A minibinder against an HPF/RaiA family ribosome-associated protein

The target is a ribosome-associated protein of the HPF/RaiA family, from an unclassified Flavihumibacter. The site lies at its N-terminal end, where a β-strand runs through a short loop into a helix.

Target sequence: MTIEIHSPYQKVDEKFLLELEKEIMHLSNLNKNISRAEINFRIDDPASLENKICEIRLTIYSDNLFSRRVSSSFEEAAREVIGDLHSKVVNQALLKNELPDELTTSIEI

Starting binder, 64 residues: NPELEAALESGYYVLDADDLQRAYSRVDREAKREGETDEEVILERNLRADRRLVRRAAEAALAQ

This is the structural model for those sequences.
């Protein structure tokens, strides 16, 4: 799996980026068919207090799982995106019957 | 190398997850062997490994 990061503003904390990379690798462990993660940080409307965008796109076979969140900080937006993608990754793996055993007892279909 | 430094300043990089996993595992093994338990020291070692991989990826891209 490749991890692509676009952070032209260089305002995202380096320690948080390391944590984010580890979270992406964790998602790959939940779904082994993820081949690429594309992470984009950008700023939207300068008049808004919540204008820090995080977008993450995961490539799974020929499909994409995508999440976008806006917050007052890039770190918080990224945490929200990861939480959303965790659910989507689990649901995709469940539909393909590829979910790890430790998760199958907790999931309601 | 001014081209390399410009690439590193662009805020764009591509990493291989297997390379990252191997690097973090090496940091953990060395810390256990040394008896190092300070989380800030281990974190700084992981950050140094990450920066090295980012630089290596940029060098490979420029060689294309």
């Amino acid at each position: 799996m490749t991890i692509e990061i676009h952070s032209p503003y260089q305002k995202v904390d380096e320690k948080f980026l390391l944590e984010l990379e580890k979270e992406i690798m964790h998602l790959s462990n939940l779904n082994k068919n993820i081949s690429r993660a594309e992470i984009n940080f950008r700023i939207d409307d300068p008049a808004s207090l919540e204008n820090k965008i995080c977008e993450i796109r995961l490539t799974i076979y020929s499909d994409n799982l995508f999440s976008r969140r806006v917050s007052s900080s890039f770190e918080e937006a990224a945490r929200e995106v990861i939480g959303d993608l965790h659910s989507k990754v689990v649901n995709q793996a469940l539909l393909k019957n590829e979910l790890p055993d430790e998760l199958t007892t907790s999931i309601e279909i | 190398n001014p081209e390399l430094e410009a690439a590193l300043e662009s805020g764009y990089y591509v990493l291989d997850a297997d390379d990252l996993q191997r690097a973090y595992s090496r940091v953990d093994r060395e810390a256990k062997r040394e008896g190092e338990t300070d989380e800030e020291v281990i974190l700084e070692r992981n950050l140094r490994a990450d920066r090295r991989l980012v630089r290596r990826a940029a060098e490979a891209a420029l060689a294309q």

All structures and binding effects described here are predicted by computation, and none has been measured in the laboratory.

In the starting model, the binder lays its strand alongside the target's. Backbone hydrogen bonds join binder Gly11, Tyr13, Leu15 and Ala17 to target Ser7, Ile5, Ile3 and Met1, respectively. The binder's second and third helices cover the target helix from Glu14 to Met25. Each mutant is made from the best design so far and compared with it.

1. E44R ranks worse, and the starting design stays in place. Binder position 44 lies in the third helix and makes no lasting contact with the target as either glutamate or arginine. Nearby, binder Asp50 loses its contact with target Leu18, while binder Leu15 picks up target Glu21. The charge reversal may act indirectly, but the contacts offer no clear explanation.

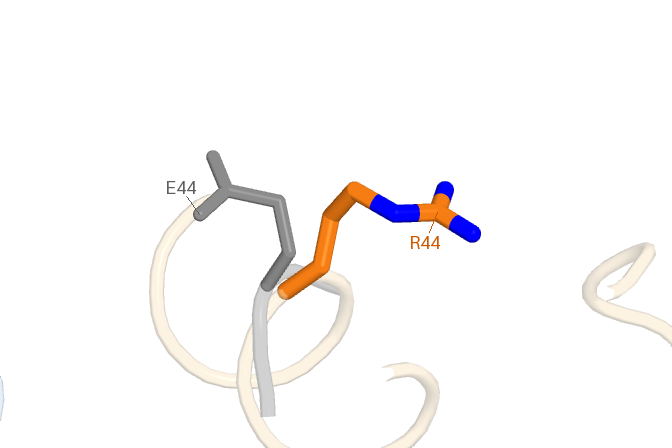
E44R, with no target residue near enough to draw; in the close-ups the old side chain is gray, the new one orange and target residues blue. The close-ups each come from a single predicted structure, whose polar contacts are dashed; the discussion ignores those that don't recur across predictions.

2. A17G is predicted to be tolerated, with no real change in rank, and is not kept. Binder Ala17, in the second helix, hydrogen-bonds to the backbone of target Met1 and rests against Met1 and Met25. Glycine keeps the hydrogen bond and gives up the packing, and binder Tyr24 also slips off Met25. The backbone interaction seems to matter more here than the methyl group.

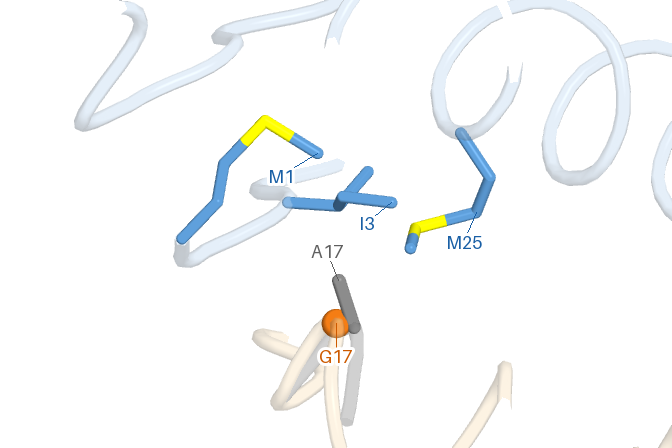
A17G, with target Met1, Ile3 and Met25.

3. Y13I outperforms the starting design in silico and becomes the best design so far. Both residues make the strand's backbone hydrogen bond to target Ile5, but tyrosine leans on the Ile5 side chain, whereas isoleucine touches target Pro8. Binder Leu15 and Leu20 also settle against target Glu21. Isoleucine is well suited to a β-strand, though the gain could equally come from the neighbours repacking.

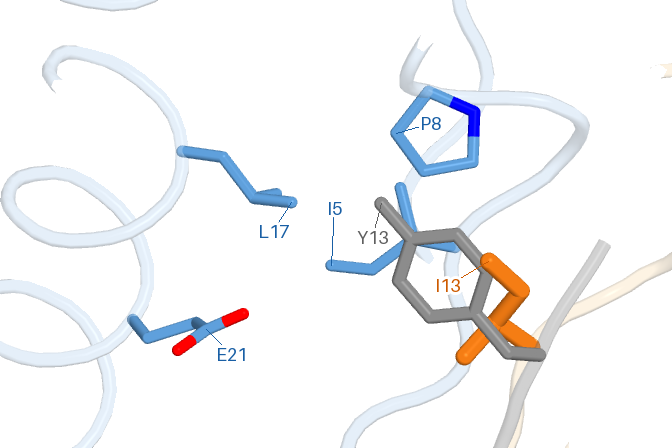
Y13I, with target Ile5, Pro8, Leu17 and Glu21.

4. D50R is predicted to be advantageous and is carried forward. Binder Asp50, in the third helix, touches target Leu18 but holds its negative charge close to that of target Glu21. Arginine turns this likely repulsion into a salt bridge, and its long side chain lies against target Leu17, Leu18 and Glu21. That chemistry suits a helix face where an acid sits beside exposed leucines. Elsewhere, binder Leu8 gains a hydrogen bond, involving backbone, to target Gln10, and binder Ala17 and Arg51 add packing with target Ile3 and Glu14, respectively, while binder Leu15 leaves Glu21.

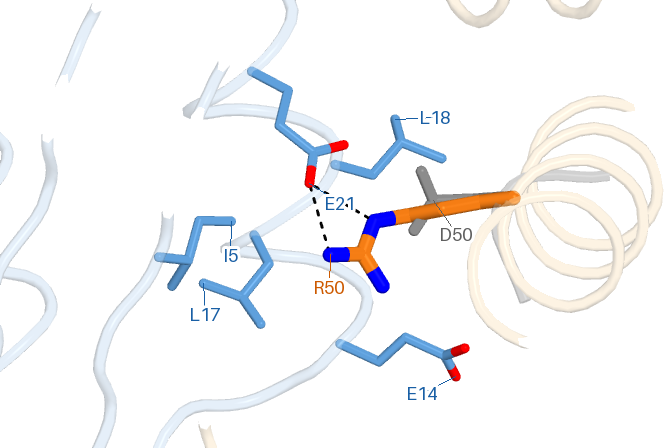
D50R, with target Ile5, Glu14, Leu17, Leu18 and Glu21.

5. With E3I+E9D+I13Y the ranking is about the same, so none of these substitutions is kept. Binder position 3, in the first helix, stays clear of the target. Binder Glu9 only grazes target Gln10, whereas Asp9 forms a backbone hydrogen bond with it as the one from binder Leu8 disappears. Tyr13 recovers its packing against target Ile5, and binder Tyr12 gains contact with target Glu4. The substitutions may each be neutral or may offset one another.

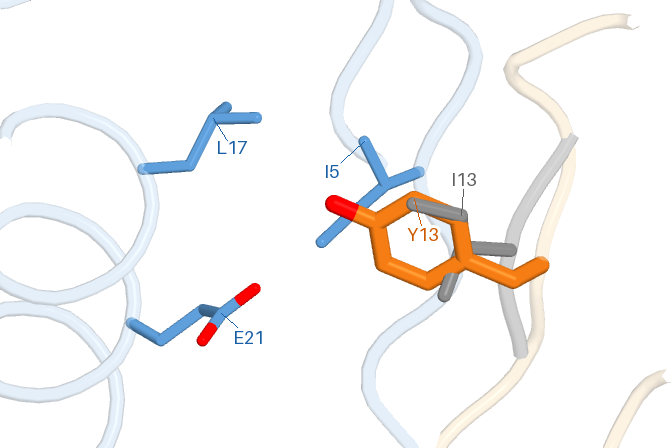
I13Y, with target Ile5, Leu17 and Glu21.

6. L8P+E9F+I13A underperforms in silico and is dropped. Proline at binder position 8 loses the hydrogen bond to target Gln10 and, lacking an amide hydrogen, may disturb the first helix. Phe9 reaches target Leu17, a new hydrophobic contact. Ala13 keeps the backbone bond to target Ile5 but has little side chain to offer the surface around it. The proline and the alanine are both plausible causes, and this mutant cannot separate them from each other or from the phenylalanine.

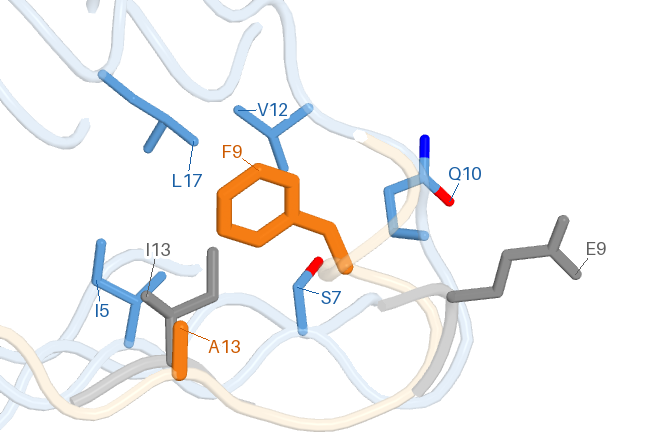
E9F and I13A, with the old binder laid onto the new pose and target Ile5, Ser7, Gln10, Val12 and Leu17 drawn.

7. V14T is predicted to be harmless, but brings no gain and is not adopted here. Binder Val14 sits in the strand against target Glu4, and threonine makes the same contact. The two side chains are β-branched and similar in size, so the result suggests that this position, facing a polar neighbour, need not be strictly hydrophobic.

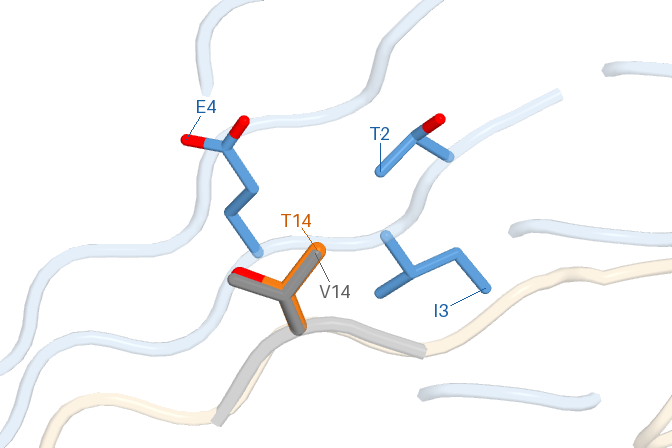
V14T, with target Thr2, Ile3 and Glu4.

8. I13W is expected to hurt, and the binder keeps its isoleucine. Tryptophan preserves the backbone bond to target Ile5 and adds side-chain contact with Ile5 and Leu17, yet the hydrogen bond between binder Leu8 and target Gln10 is lost. Perhaps the bulky indole fits only by displacing its surroundings. Extra hydrophobic contact does not by itself make a better design.

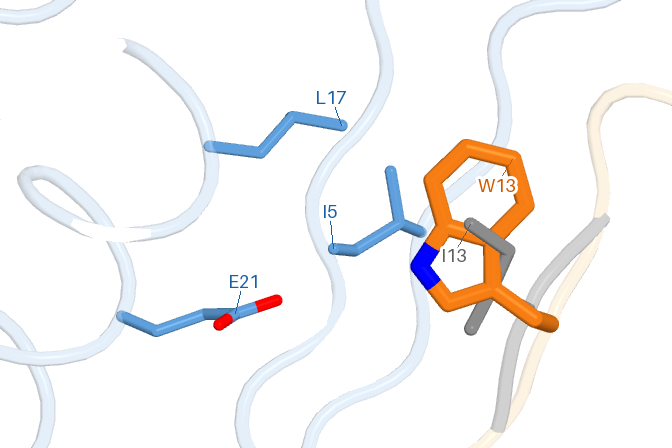
I13W, with target Ile5, Leu17 and Glu21.

9. R50N ranks worse, so arginine stays. Asparagine at binder position 50 still hydrogen-bonds to target Glu21, but the salt bridge goes, along with the packing against target Leu17, Leu18 and Glu21. The link from binder Leu8 to target Gln10 is lost too. Taken with the original aspartate, this suggests that removing the negative charge is only part of the benefit, and that arginine's positive charge, its reach or both also count.

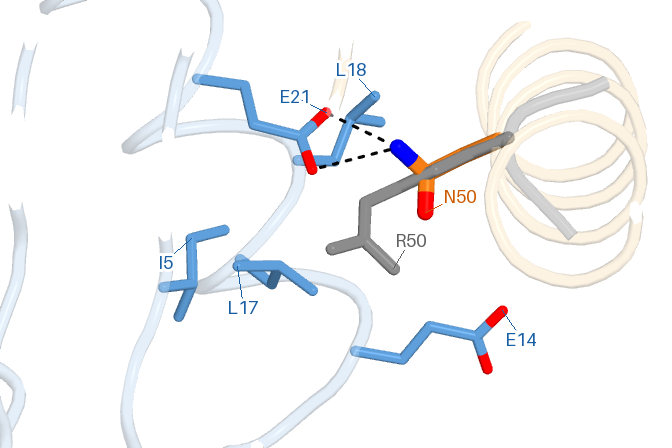
R50N, with target Ile5, Glu14, Leu17, Leu18 and Glu21.

10. I13Y+V14T+D28R ranks better, and all three substitutions pass into the best design so far. Binder Tyr13 keeps the backbone bond to target Ile5, lies against its side chain and now hydrogen-bonds to target Glu21. Thr14 only brushes target Thr2, Ile3 and Glu4, and position 28, in the second helix, is out of contact as either aspartate or arginine. Binder Tyr24 gives up its hydrogen bond to Glu21, binder Leu20 moves off that residue, and binder Arg50 loses target Leu17.

It is tempting to credit the tyrosine's new hydrogen bond, which may depend on Arg50 having replaced a nearby acid. But tyrosine brought no net gain in mutant 5, V14T alone was neutral, and D28R was not tested separately, so the improvement belongs to the combination.

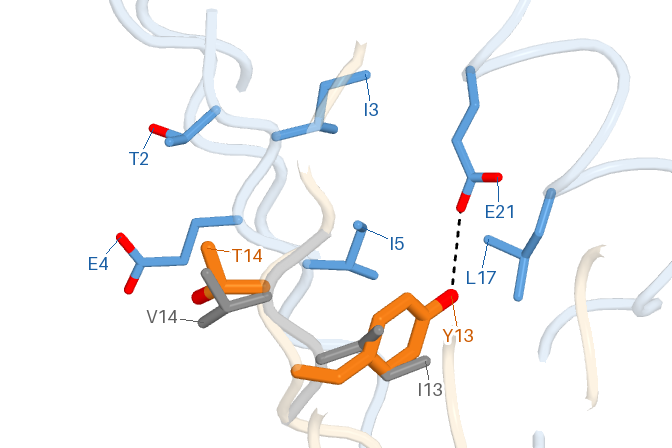
I13Y and V14T, with target Thr2, Ile3, Glu4, Ile5, Leu17 and Glu21.

11. E9D+L15Q+L20F is predicted to be severely damaging and is discarded. Binder Asp9 loses the faint contact that glutamate had with target Gln10. Gln15 retains the strand's backbone bond to target Ile3, and Phe20, in the second helix, extends leucine's contact with target Met25 to Ile3 and Glu21. Binder Arg50 regains target Leu17. These contacts do not account for so large a drop. A polar glutamine may sit badly among hydrophobic neighbours, or the phenyl ring may crowd them, but neither is tested alone.

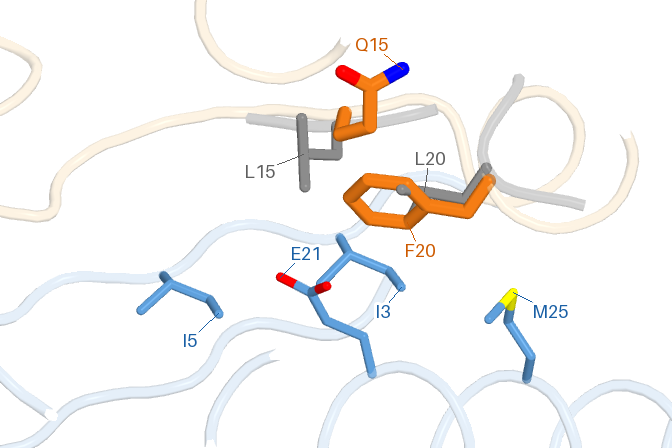
L15Q and L20F, with target Ile3, Ile5, Glu21 and Met25.

12. G11H is predicted to be harmful, and glycine is retained. Binder Gly11, in the loop leading into the strand, makes a backbone hydrogen bond with target Ser7. Histidine loses that bond and only skims target Ile5, His6 and Ser7, and a new contact between binder Thr14 and target Thr2 does not compensate. The loop probably needs glycine's small size or conformational freedom to complete this end of the strand pairing.

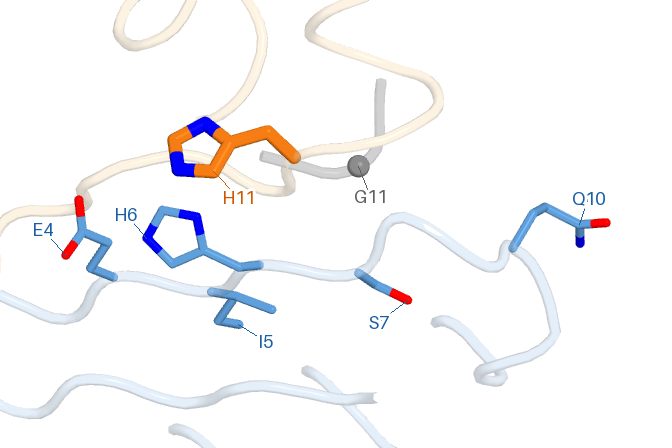
G11H, with target Glu4, Ile5, His6, Ser7 and Gln10.

13. D16K leaves the ranking essentially unchanged and is not taken up. Binder Asp16, at the end of the strand, has only marginal contact with target Met1, and lysine is similarly loose against Met1 and Thr2. Neither finds a charged partner on the target, which may be why reversing the charge does so little.

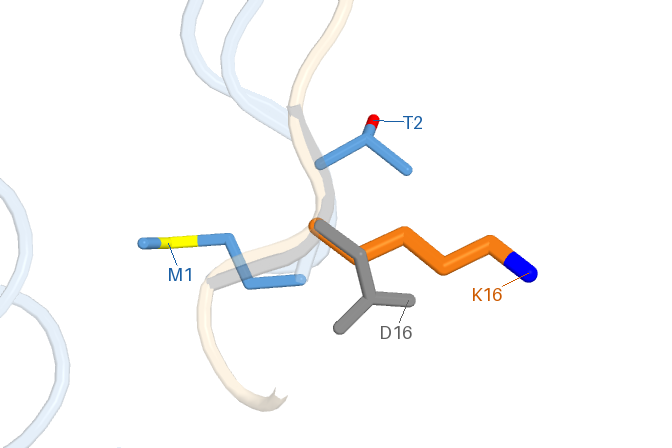
D16K, with target Met1 and Thr2.

14. Y13F+Y24K+R50W underperforms in silico and is set aside. The binder shifts on the target and the strands change register. Binder Phe13, lacking the hydroxyl that bonded to target Glu21, pairs with target Ser7 instead of Ile5 and lies against Ser7, Pro8 and Tyr9. Binder Gly11 moves along to Tyr9, and the backbone bonds to target Ile3 and Met1 are lost.

Binder Lys24 forms a salt bridge with target Glu21 but abandons the tyrosine's packing against Leu18 and Lys22. Trp50 trades arginine's salt bridge for contact with target Ile5, Glu14, Leu17 and Leu18. Even with a new salt bridge from binder Glu9 to target Lys11, these gains apparently cannot replace the original pairing. Which substitution drives the shift is unresolved.

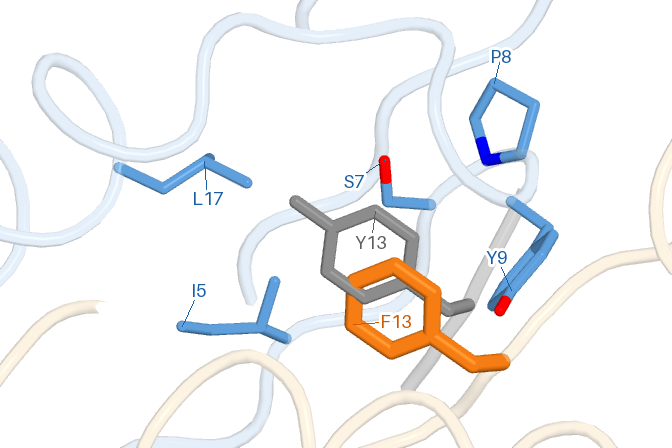
Y13F, with the old binder laid onto the new pose and target Ile5, Ser7, Pro8, Tyr9 and Leu17 drawn.

15. D16S is expected neither to help nor to hurt, and the aspartate remains. Serine at binder position 16 makes the same glancing contact with target Met1, so the negative charge appears dispensable.

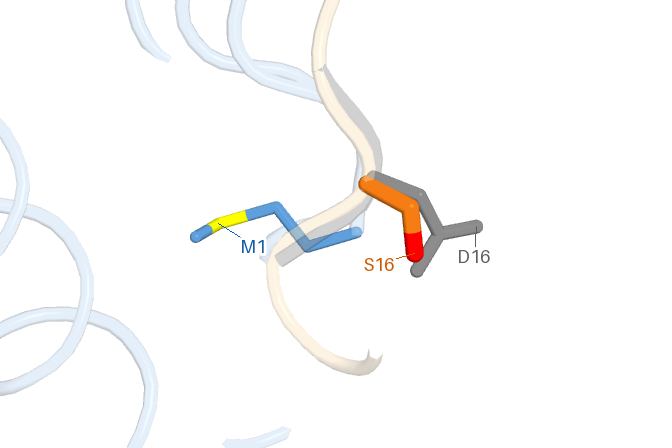
D16S, with target Met1.

16. D16Q ranks about level with the best design so far and does not replace it. The binder's glutamine just reaches target Met1 and Thr2. Acidic, basic and neutral polar side chains all fare alike here, as expected for a position at the rim of the interface.

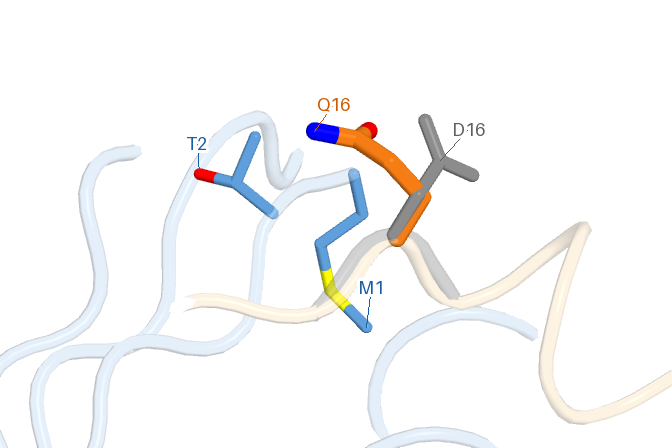
D16Q, with target Met1 and Thr2.

The best design overall is mutant 10. It differs from the start by V14T+D28R+D50R, with position 13 back at tyrosine. It ranks far better than the starting design, and its interface is predicted with confidence.

Final binder: NPELEAALESGYYTLDADDLQRAYSRVRREAKREGETDEEVILERNLRARRRLVRRAAEAALAQ

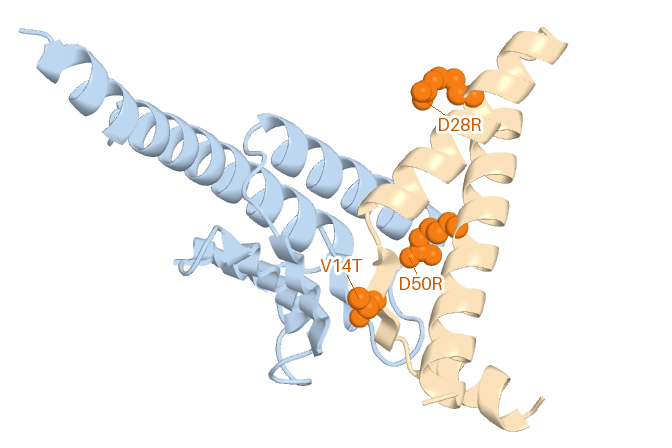
The final complex, with the target pale blue, the binder pale orange and the side chains that differ from the start shown as orange spheres.

The predictions favor a binder that pairs with the target's first strand, through backbone bonds from binder positions 11, 13, 15 and 17 to target Ser7, Ile5, Ile3 and Met1. Glycine is preferred to histidine at 11. Position 13 accepts isoleucine or tyrosine depending on its surroundings, but disfavors tryptophan. Position 14 takes valine or threonine, and 16 tolerates a range of polar residues.

Against the target helix, the clearest preference is for arginine at binder position 50, which neutralizes target Glu21 while covering Leu18. Around it, binder Leu20 meets target Met25, Tyr24 meets Leu18 and Lys22, Leu43 meets Lys15, Leu47 meets Glu14 and Leu18, and Arg51 forms a salt bridge with Glu14. These contacts persist, though none is tested by a single substitution. The predictions argue against an acid or a short amide at 50, against replacing binder Leu15 and Leu20 together with glutamine and phenylalanine, and against adding bulky side chains at the cost of the strand pairing.